Interface substitutions in a minibinder against DNA polymerase III subunit chi

A tryptophan marks the site considered here on DNA polymerase III subunit chi from Alphaproteobacteria. It lies in a helix just before a loop bearing proline, leucine and phenylalanine, and the designed partner is a 94-residue helical minibinder. All structures and effects on binding described here are computed by a prediction model, not measured at the bench.

Target sequence: MSLEQAAFYHLQKTGVLDSLPALVDKIYGLGLRTFIFHQDRGFLQELDRVLWTYTPLSFIPHGVLGSDSPEKLSFSPVWLSNDLSKSDDFDVLVALSPYPVEEISEKIKRVVDMFDGTLETDVQQARDRWQAFSKNKTPCVYWTQSLEGKWEKTFERKAS

Starting binder: MKKLEKLEKIAEEFIKKFVQFLKNFGLGVKRALEYIEFQIKNRPFSKKEYEELKEVLEIMKKKIENLPEDEKEFMKEVLKLLEKKIKEVEKKEK

In silico complex, binder last:
């Protein structure tokens, strides 16, 4: 596994739909192809709408696998999908649902793991994924959102 | 004026994002323009956004003159695509 980093985002003040678009915009601005995974199609449809409208005249080119034409998807540097097996040709995996760490494509350079920090089960599942990345000697960083909405780095594990 | 400053910031951000798209994804000019045209056609624009786009385009036309020649030529083609979209919306208002 040649993963450069797994970054965990422990949400407290805001929801995924409020916080993720700015991060995706930043990743897009770096020229990185981004695969956004969530198991629920309804959530992906809502994220699709949010990415188009999160700021006036926003431009985050993206497509939804299973909804958009293959032509639109072939032009899109950002894919939204409920099928993790389709992530092979991407630089960044943005994971919004539980996923098996061992199934992440070798081509993925970074993982963004964003989860609802107010739900004890989500926090525990994220800790389990952190342990799996650590076992694979992946550098990990853990960001915790303060009650004021500010991101603070609370844990870090460098490569061994 | 706060409105003009906001529109100038939007125009600068658009130019940067289009140029970054050209340079960062290795598509070449032709593929990058095809992609942008497809996304413009498929992006939902509100009436308010169309009105802002008209104002932003006029600002962009001025700002692209300061770009390196290859970026300026690319951006001229992008502006043509955006103007075409505005014409299509206005034609439907009839």
């Amino acid at each position: 596994m040649s993963l450069e980093q797994a970054a965990f985002y422990h949400l407290q003040k805001t929801g995924v739909l409020d916080s993720l678009p700015a991060l995706v915009d930043k990743i897009y601005g770096l020229g990185l192809r981004t695969f956004i995974f969530h198991q629920d199609r309804g959530f992906l449809q809502e994220l699709d709408r949010v990415l188009w409208t999160y700021t006036p005249l926003s431009f985050i080119p993206h497509g939804v696998l299973g909804s958009d034409s293959p032509e639109k998807l072939s032009f899109s540097p950002v894919w939204l999908s409920n099928d993790l097996s389709k992530s092979d040709d991407f630089d960044v995996l943005v994971a919004l649902s539980p996923y098996p760490v061992e199934e992440i494509s070798e081509k993925i350079k970074r993982v963004v793991d964003m989860f609802d920090g107010t739900l004890e089960t989500d926090v525990q599942q994220a800790r389990d994924r952190w342990q799996a990345f650590s076992k694979n000697k992946t550098p990990c960083v853990y960001w915790t959102q303060s009650l004021e909405g500010k991101w603070e780095k609370t844990f870090e594990r460098k490569a061994s | 004026m706060k409105k003009l400053e906001k529109l100038e910031k939007i125009a600068e951000e658009f130019i940067k994002k289009f140029v970054q798209f050209l340079k960062n994804f290795g598509l070449g000019v032709k593929r990058a323009l095809e992609y942008i045209e497809f996304q413009i056609k498929n992006r939902p624009f509100s009436k308010k956004e169309y009105e802002e786009l008209k104002e932003v385009l006029e600002i962009m036309k001025k700002k692209i003159e300061n770009l390196p020649e290859d970026e300026k030529e690319f951006m001229k083609e992008v502006l043509k695509l955006l103007e075409k979209k505005i014409k299509e919306v206005e034609k439907k208002e009839k």

In the starting complex, the binder's first helix lies along target Asp25, Tyr28, Leu57 and Phe59. Its second helix meets target Pro61 and the stretch from Glu71 to Pro77, and the following loop reaches target Trp52. Each mutant is made from, and compared with, the baseline, meaning the best design so far. Substitutions are always in the binder.

Mutant 1 has arginine in place of Asn24, leucine in place of Phe25 and glutamate in place of Arg43. Its predicted affinity is lower. Originally, Asn24 hydrogen-bonds to the backbone of target Gly29, Phe25 rests against target Tyr28, Gly31, Arg33 and Pro77, and Arg43 hydrogen-bonds to the backbone of target Trp52 and Ser58. The mutant cannot be placed reliably, but glutamate would be a poor partner for backbone carbonyls.

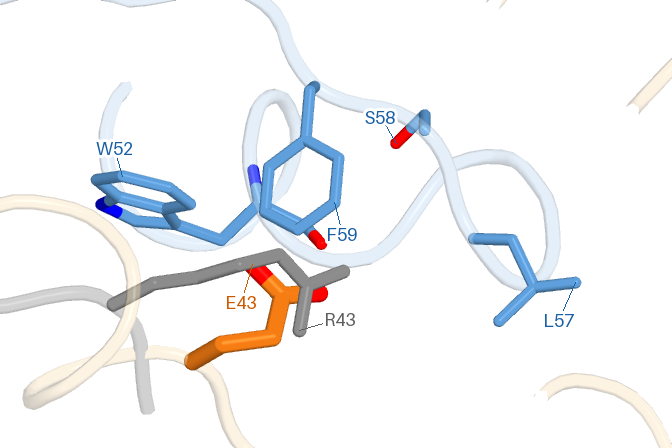
Glutamate (orange) in place of Arg43 (gray), with target Trp52, Leu57, Ser58 and Phe59 (blue). Dashes in these pictures mark polar contacts in a single prediction; the text follows the consensus of the predictions, so the two can differ.

Mutant 2, with tyrosine in place of Leu53, leaves predicted affinity about the same. The leucine, in the third helix, only grazes target Leu57. The mutant's position is uncertain, so what the ring does is unknown.

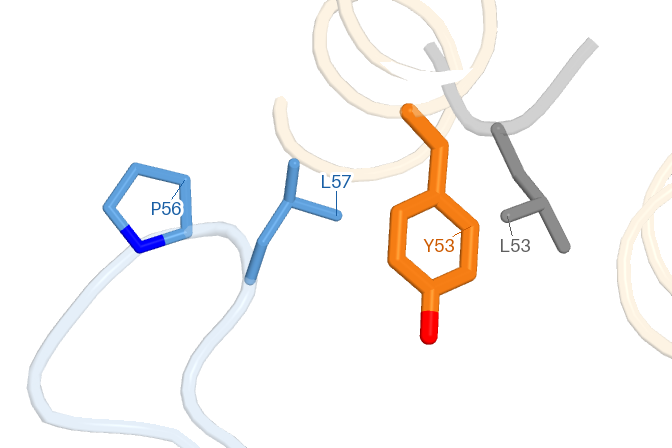
Tyrosine in place of Leu53, with target Pro56 and Leu57.

Mutant 3 combines arginine in place of Lys17, glutamine in place of Arg31 and tyrosine in place of Phe45. By the model, it is about as likely to bind as the baseline. Arg17 preserves the salt bridge to target Asp25, Gln31 gives up target Phe75, and Tyr45 loosens its contact with target Leu57. A new hydrogen bond from binder Tyr35 to target Ser76 may offset these losses.

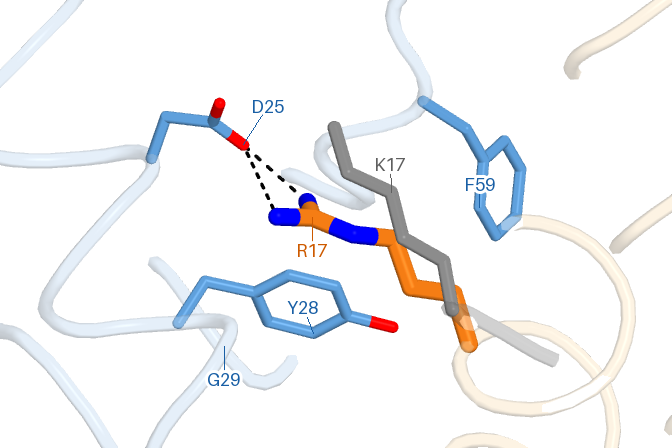
Arginine in place of Lys17, with target Asp25, Tyr28, Gly29 and Phe59.

Mutant 4 carries leucine in place of Phe25 and alanine in place of Arg43, and predicted affinity is lower. No dependable complex emerges. Leucine offers less surface than the ring to the patch around target Tyr28, and alanine cannot make arginine's side-chain hydrogen bonds, so either could be responsible.

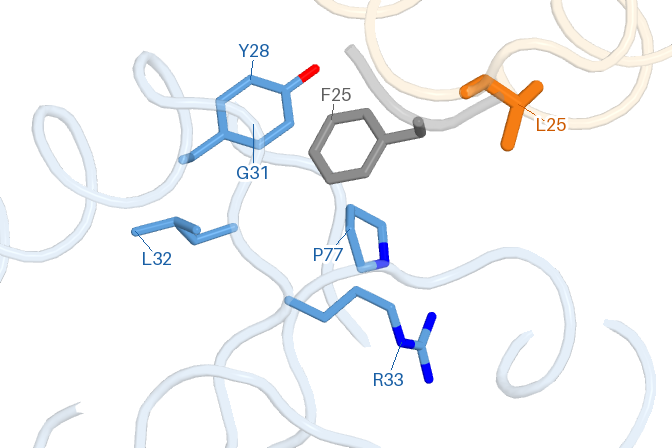
Leucine in place of Phe25, with target Tyr28, Gly31, Arg33 and Pro77.

With tyrosine in place of Lys17, asparagine in place of Gln39 and tyrosine in place of Arg43, mutant 5 is less likely to bind, by the model. Its placement is unresolved. Tyrosine cannot keep the salt bridge to target Asp25, and asparagine may be too short for glutamine's hydrogen bond to target Ser76.

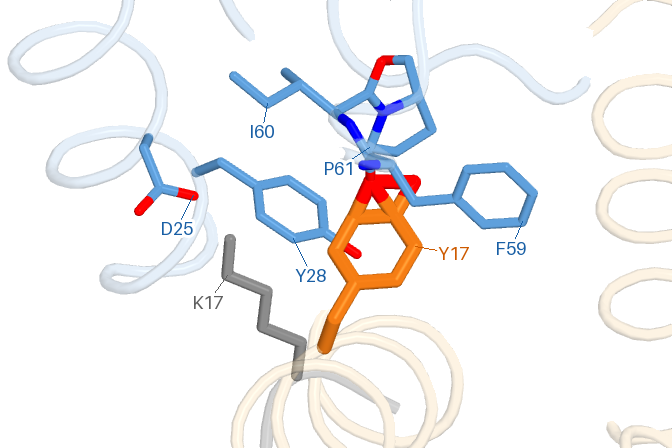
Tyrosine in place of Lys17, with target Asp25, Tyr28 and Phe59.

Mutant 6 has aspartate in place of Tyr35 and asparagine in place of Arg43. Predicted affinity is lower, and the model settles on no arrangement. Tyr35 normally lies against target Pro61, Phe75, Ser76 and Pro77, a largely nonpolar surface unlikely to suit a small acid. The loss of positive charge at binder position 43, shared with mutants 1, 4 and 5, may also matter.

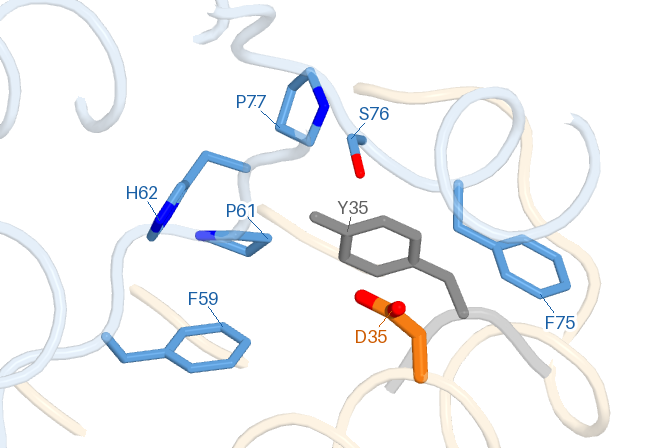
Aspartate in place of Tyr35, with target Pro61, Phe75, Ser76 and Pro77.

Mutant 7 brings methionine in place of Phe38, arginine in place of Gln39 and lysine in place of Arg43. Predicted affinity is higher, and this becomes the baseline. The binder shifts on the target. Met38 retains target Lys72 and Phe75 but not Glu71, Arg39 leaves target Pro61 and Ser76 for Trp52, and Lys43 moves to target Thr53. Binder Arg31 also gains a salt bridge to target Glu71. Arg39 seems to take over the former arginine's role beside the tryptophan, though no substitution is tested alone.

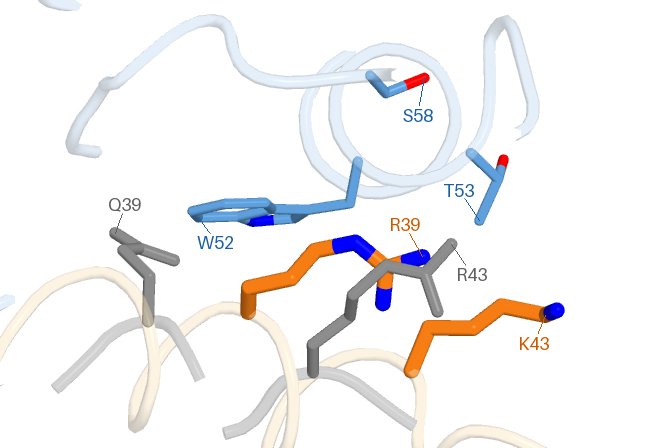
Arginine in place of Gln39 and lysine in place of Arg43, with the old binder laid onto the new pose beside target Trp52, Thr53 and Ser58.

Mutant 8, with phenylalanine in place of Gln20 and tryptophan in place of Met38, is more likely to bind, by the model. Whereas glutamine only brushed the surface, Phe20 covers target Tyr28, Gly29 and Gly31, where the glycines leave room for a ring. Trp38 trades target Phe75 for Asp68 and keeps Lys72. The added aromatic surface plausibly outweighs the loss of binder Arg31's salt bridge, and both substitutions are kept.

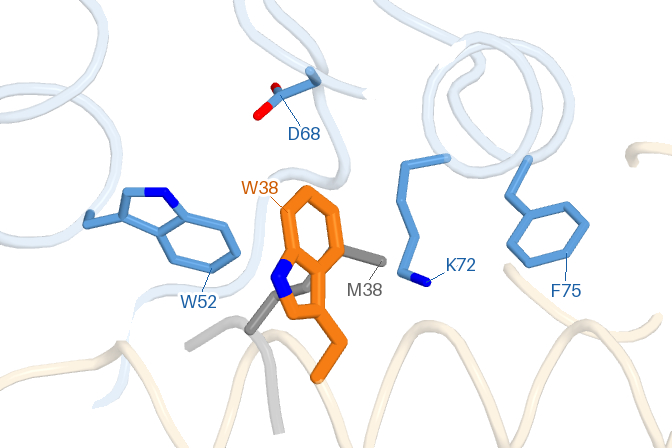
Tryptophan in place of Met38, with target Trp52, Asp68, Lys72 and Phe75.

In mutant 9, lysine in place of Glu34 gives higher predicted affinity and is carried forward. The glutamate, in the second helix, sat close to the like charge of target Glu71. Lysine forms a salt bridge there and also leans on target Phe75. Turning repulsion into attraction is the likely reason for the gain.

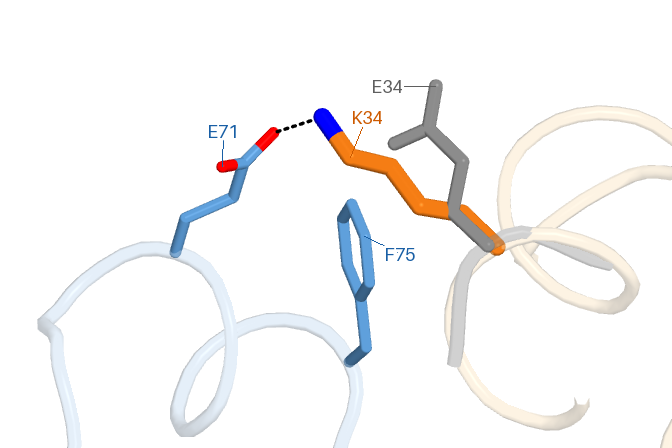
Lysine in place of Glu34, with target Glu71 and Phe75.

Mutant 10 pairs valine in place of Phe18 with tyrosine in place of Leu53. The model finds it more likely to bind, making it the baseline. Val18 maintains contact with target Phe59. Tyr53 reaches target Pro56 and Leu57, which leucine did not reliably touch, and hydrogen-bonds to the Leu57 backbone. Since the same tyrosine was neutral in mutant 2, any benefit may depend on Val18 or the intervening changes.

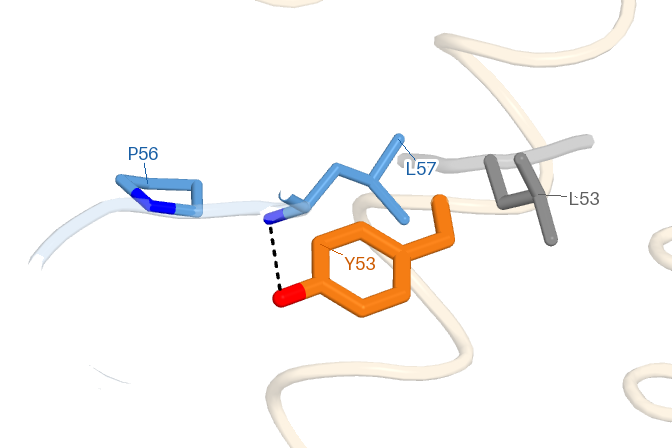
Tyrosine in place of Leu53, with target Pro56 and Leu57.

Mutant 11 has arginine in place of Lys23, glutamate in place of Ser46 and alanine in place of Val56. Predicted affinity is higher, and all are retained. Their own contacts explain little: Arg23 stays clear of the target, Glu46 skims target Thr53, and Ala56 loses a marginal contact with target Leu57. The effect may be indirect, as binder Trp38 and Lys43 now rest against target Trp52.

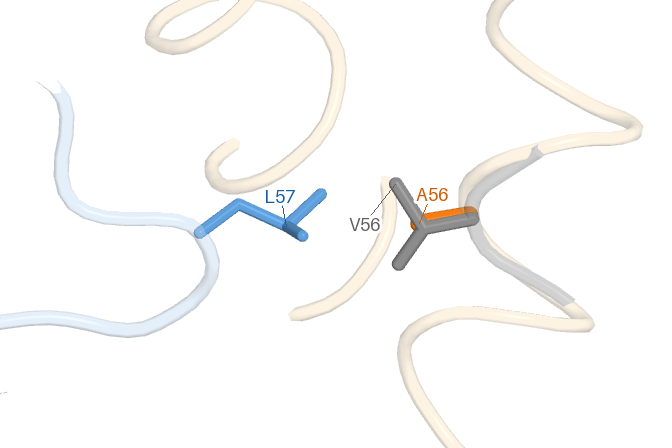
Alanine in place of Val56, with target Leu57.

With threonine in place of Glu49 and phenylalanine in place of Tyr53, mutant 12 has much lower predicted affinity. Thr49 sits closer against target Pro56, but Phe53 loses that proline and keeps only Leu57. Binder Arg39 loses a hydrogen bond to the target Trp52 backbone, and binder Lys43 a salt bridge to target Asp68, both present in the baseline. Either substitution may unsettle this region.

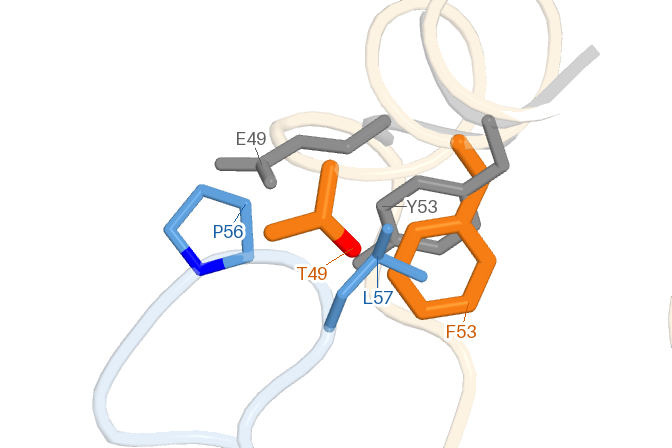
Phenylalanine in place of Tyr53 and threonine in place of Glu49, with target Pro56 and Leu57.

Mutant 13 carries isoleucine in place of Val29 and leucine in place of Met75, and is far less likely to bind, by the model. Neither position holds a lasting contact with the target, before or after. Yet binder Lys17 and Phe21 lose contacts with target Tyr28, and binder Tyr35 with target Trp52, which suggests altered packing within the binder.

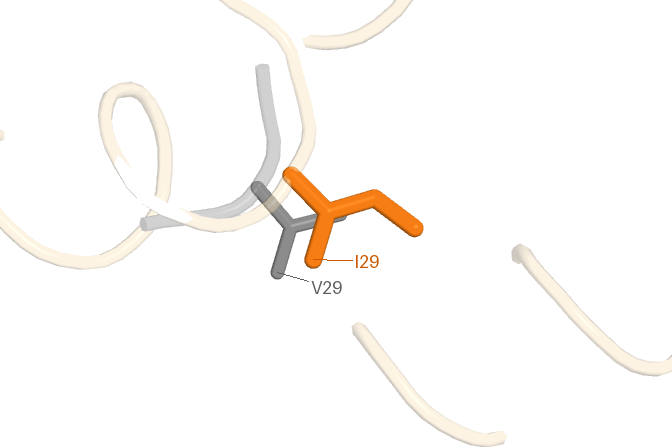
Isoleucine in place of Val29, with no target residue near enough to draw.

Mutant 14 has lysine in place of Glu13, isoleucine in place of Val29 and leucine in place of Ile86. Predicted affinity is much lower. Lys13 gains a salt bridge to target Asp25, the other two remain off the interface, and binder Leu82 loses target Leu57. Ile29, shared with the previous mutant, is a suspect but is never isolated.

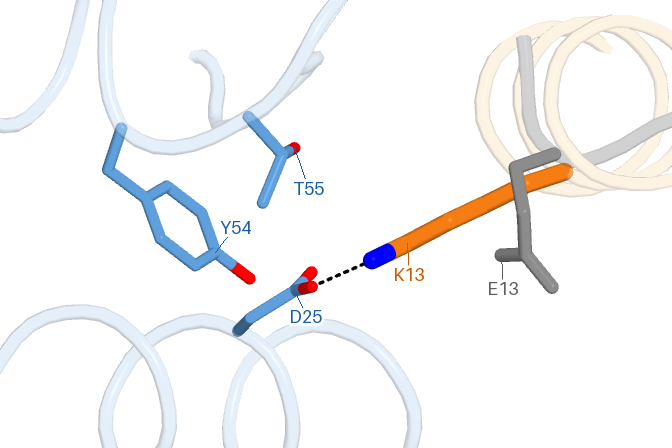
Lysine in place of Glu13, with target Asp25, Tyr54 and Thr55.

Mutant 15, with glutamate in place of Lys6 and lysine in place of Glu13, shows essentially unchanged predicted affinity. Position 6 stays away from the target, Lys13 again pairs with target Asp25, and binder Trp38 loses target Trp52. The bridge may add little because binder Lys17 already serves that aspartate. The result also points away from Lys13 as the cause in mutant 14.

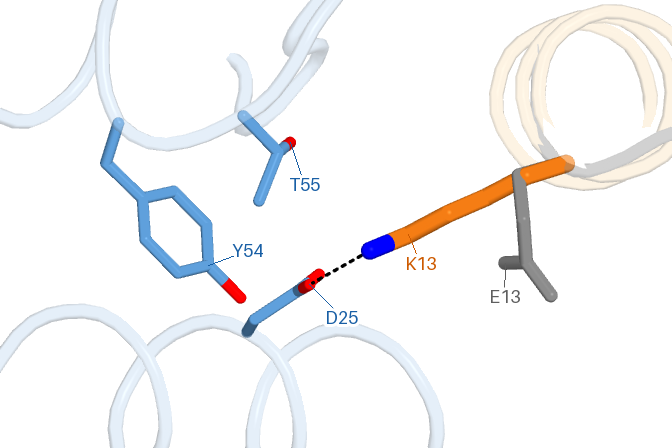
Lysine in place of Glu13, with target Asp25, Tyr54 and Thr55.

In mutant 16, isoleucine in place of Leu79 lowers predicted affinity. Neither residue engages the target, but binder Trp38 and Pro44 lose target Trp52, and binder Leu82 loses target Leu57. Isoleucine branches nearer the backbone and may fit the fourth helix less well.

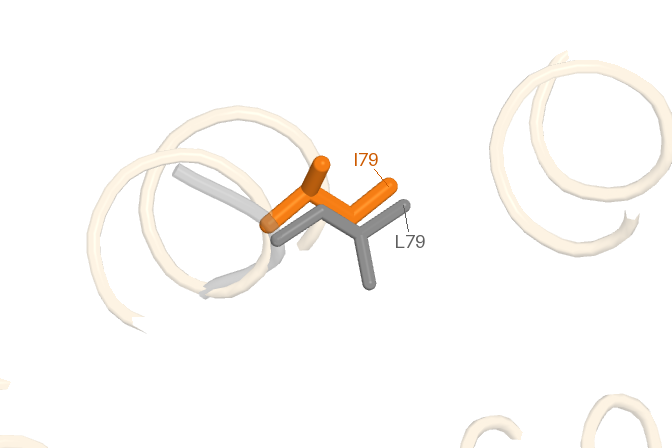
Isoleucine in place of Leu79, with no target residue near enough to draw.

Mutant 17, with tyrosine in place of Leu82, is much less likely to bind, by the model. The leucine touches target Leu57 and the tyrosine does not. Binder Tyr35, Arg39 and Pro44 also lose contacts with target Trp52, so the bulkier ring probably disturbs the wider fit.

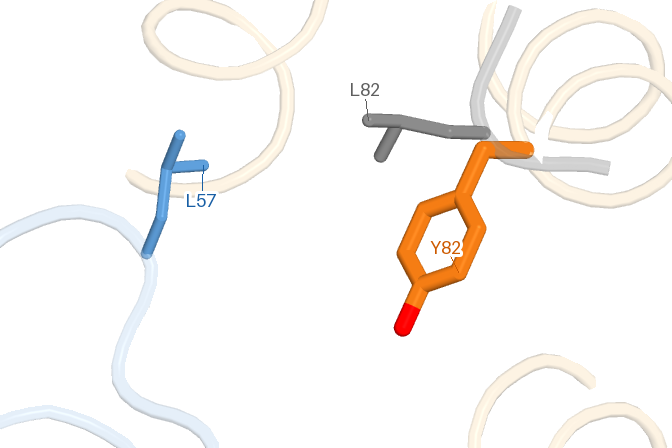
Tyrosine in place of Leu82, with target Leu57.

Mutant 18 has tyrosine in place of Phe25, tyrosine in place of Leu27 and histidine in place of Tyr35. Predicted affinity is far lower. Tyr25 keeps the old contacts, and Tyr27 adds hydrogen bonds to the backbone of target Phe75 and Ser76. His35, however, retains only target Phe75, losing Trp52, Pro61 and a hydrogen bond to the His62 backbone. The smaller ring is the likeliest cause, although it is not tested alone.

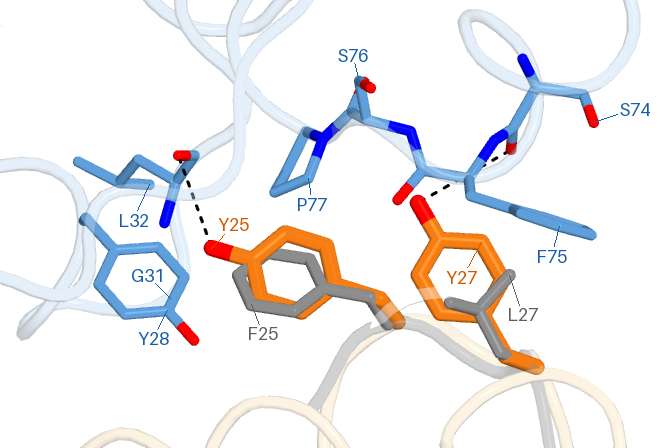
Tyrosine in place of both Phe25 and Leu27, with target Tyr28, Gly31, Phe75, Ser76 and Pro77.

The best design overall is mutant 11, which accumulates the substitutions of mutants 7 through 11. Its predicted affinity is far higher than the starting binder's, and its interface is modelled with confidence.

Final binder: MKKLEKLEKIAEEFIKKVVFFLRNFGLGVKRALKYIEWRIKNKPFEKKEYEEYKEALEIMKKKIENLPEDEKEFMKEVLKLLEKKIKEVEKKEK

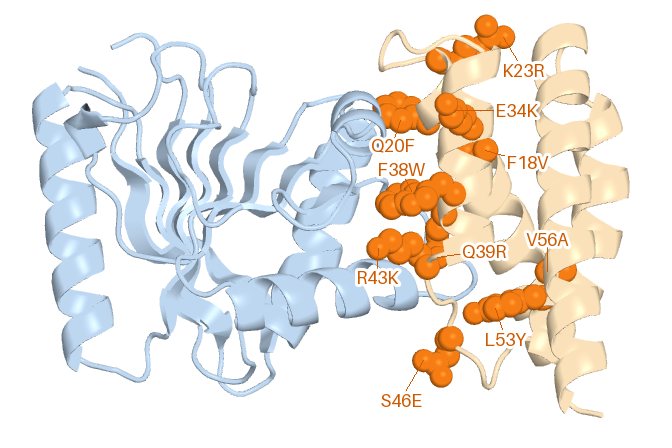
The final complex, with the target in pale blue, the binder in pale orange and side chains that differ from the start as orange spheres.

The predictions favor a binder that surrounds target Trp52 with large aromatics, Tyr35 and Trp38, and long basic side chains, Arg39 and Lys43. They favor positive charge opposite the target's acids: binder Lys17 at Asp25, Lys43 at Asp68 and, with the most direct evidence, Lys34 at Glu71. Binder Phe20, Phe21 and Phe25 supply rings for the surface from target Tyr28 to Pro77. The target's Pro56–Phe59 loop takes mainly nonpolar partners, namely binder Ile10, Phe14, Val18, Phe45, Tyr53 and Leu82.

On the binder, the predictions argue against an acid at position 34 and tyrosine at 82. Less certainly, since these changes come in combination, they disfavor a smaller residue at 35, leucine at 25, loss of positive charge at 43 and phenylalanine at 53. Even conservative substitutions away from the interface, as at Leu79 and possibly Val29, can lower predicted affinity, so the binder's supporting residues are best changed with caution.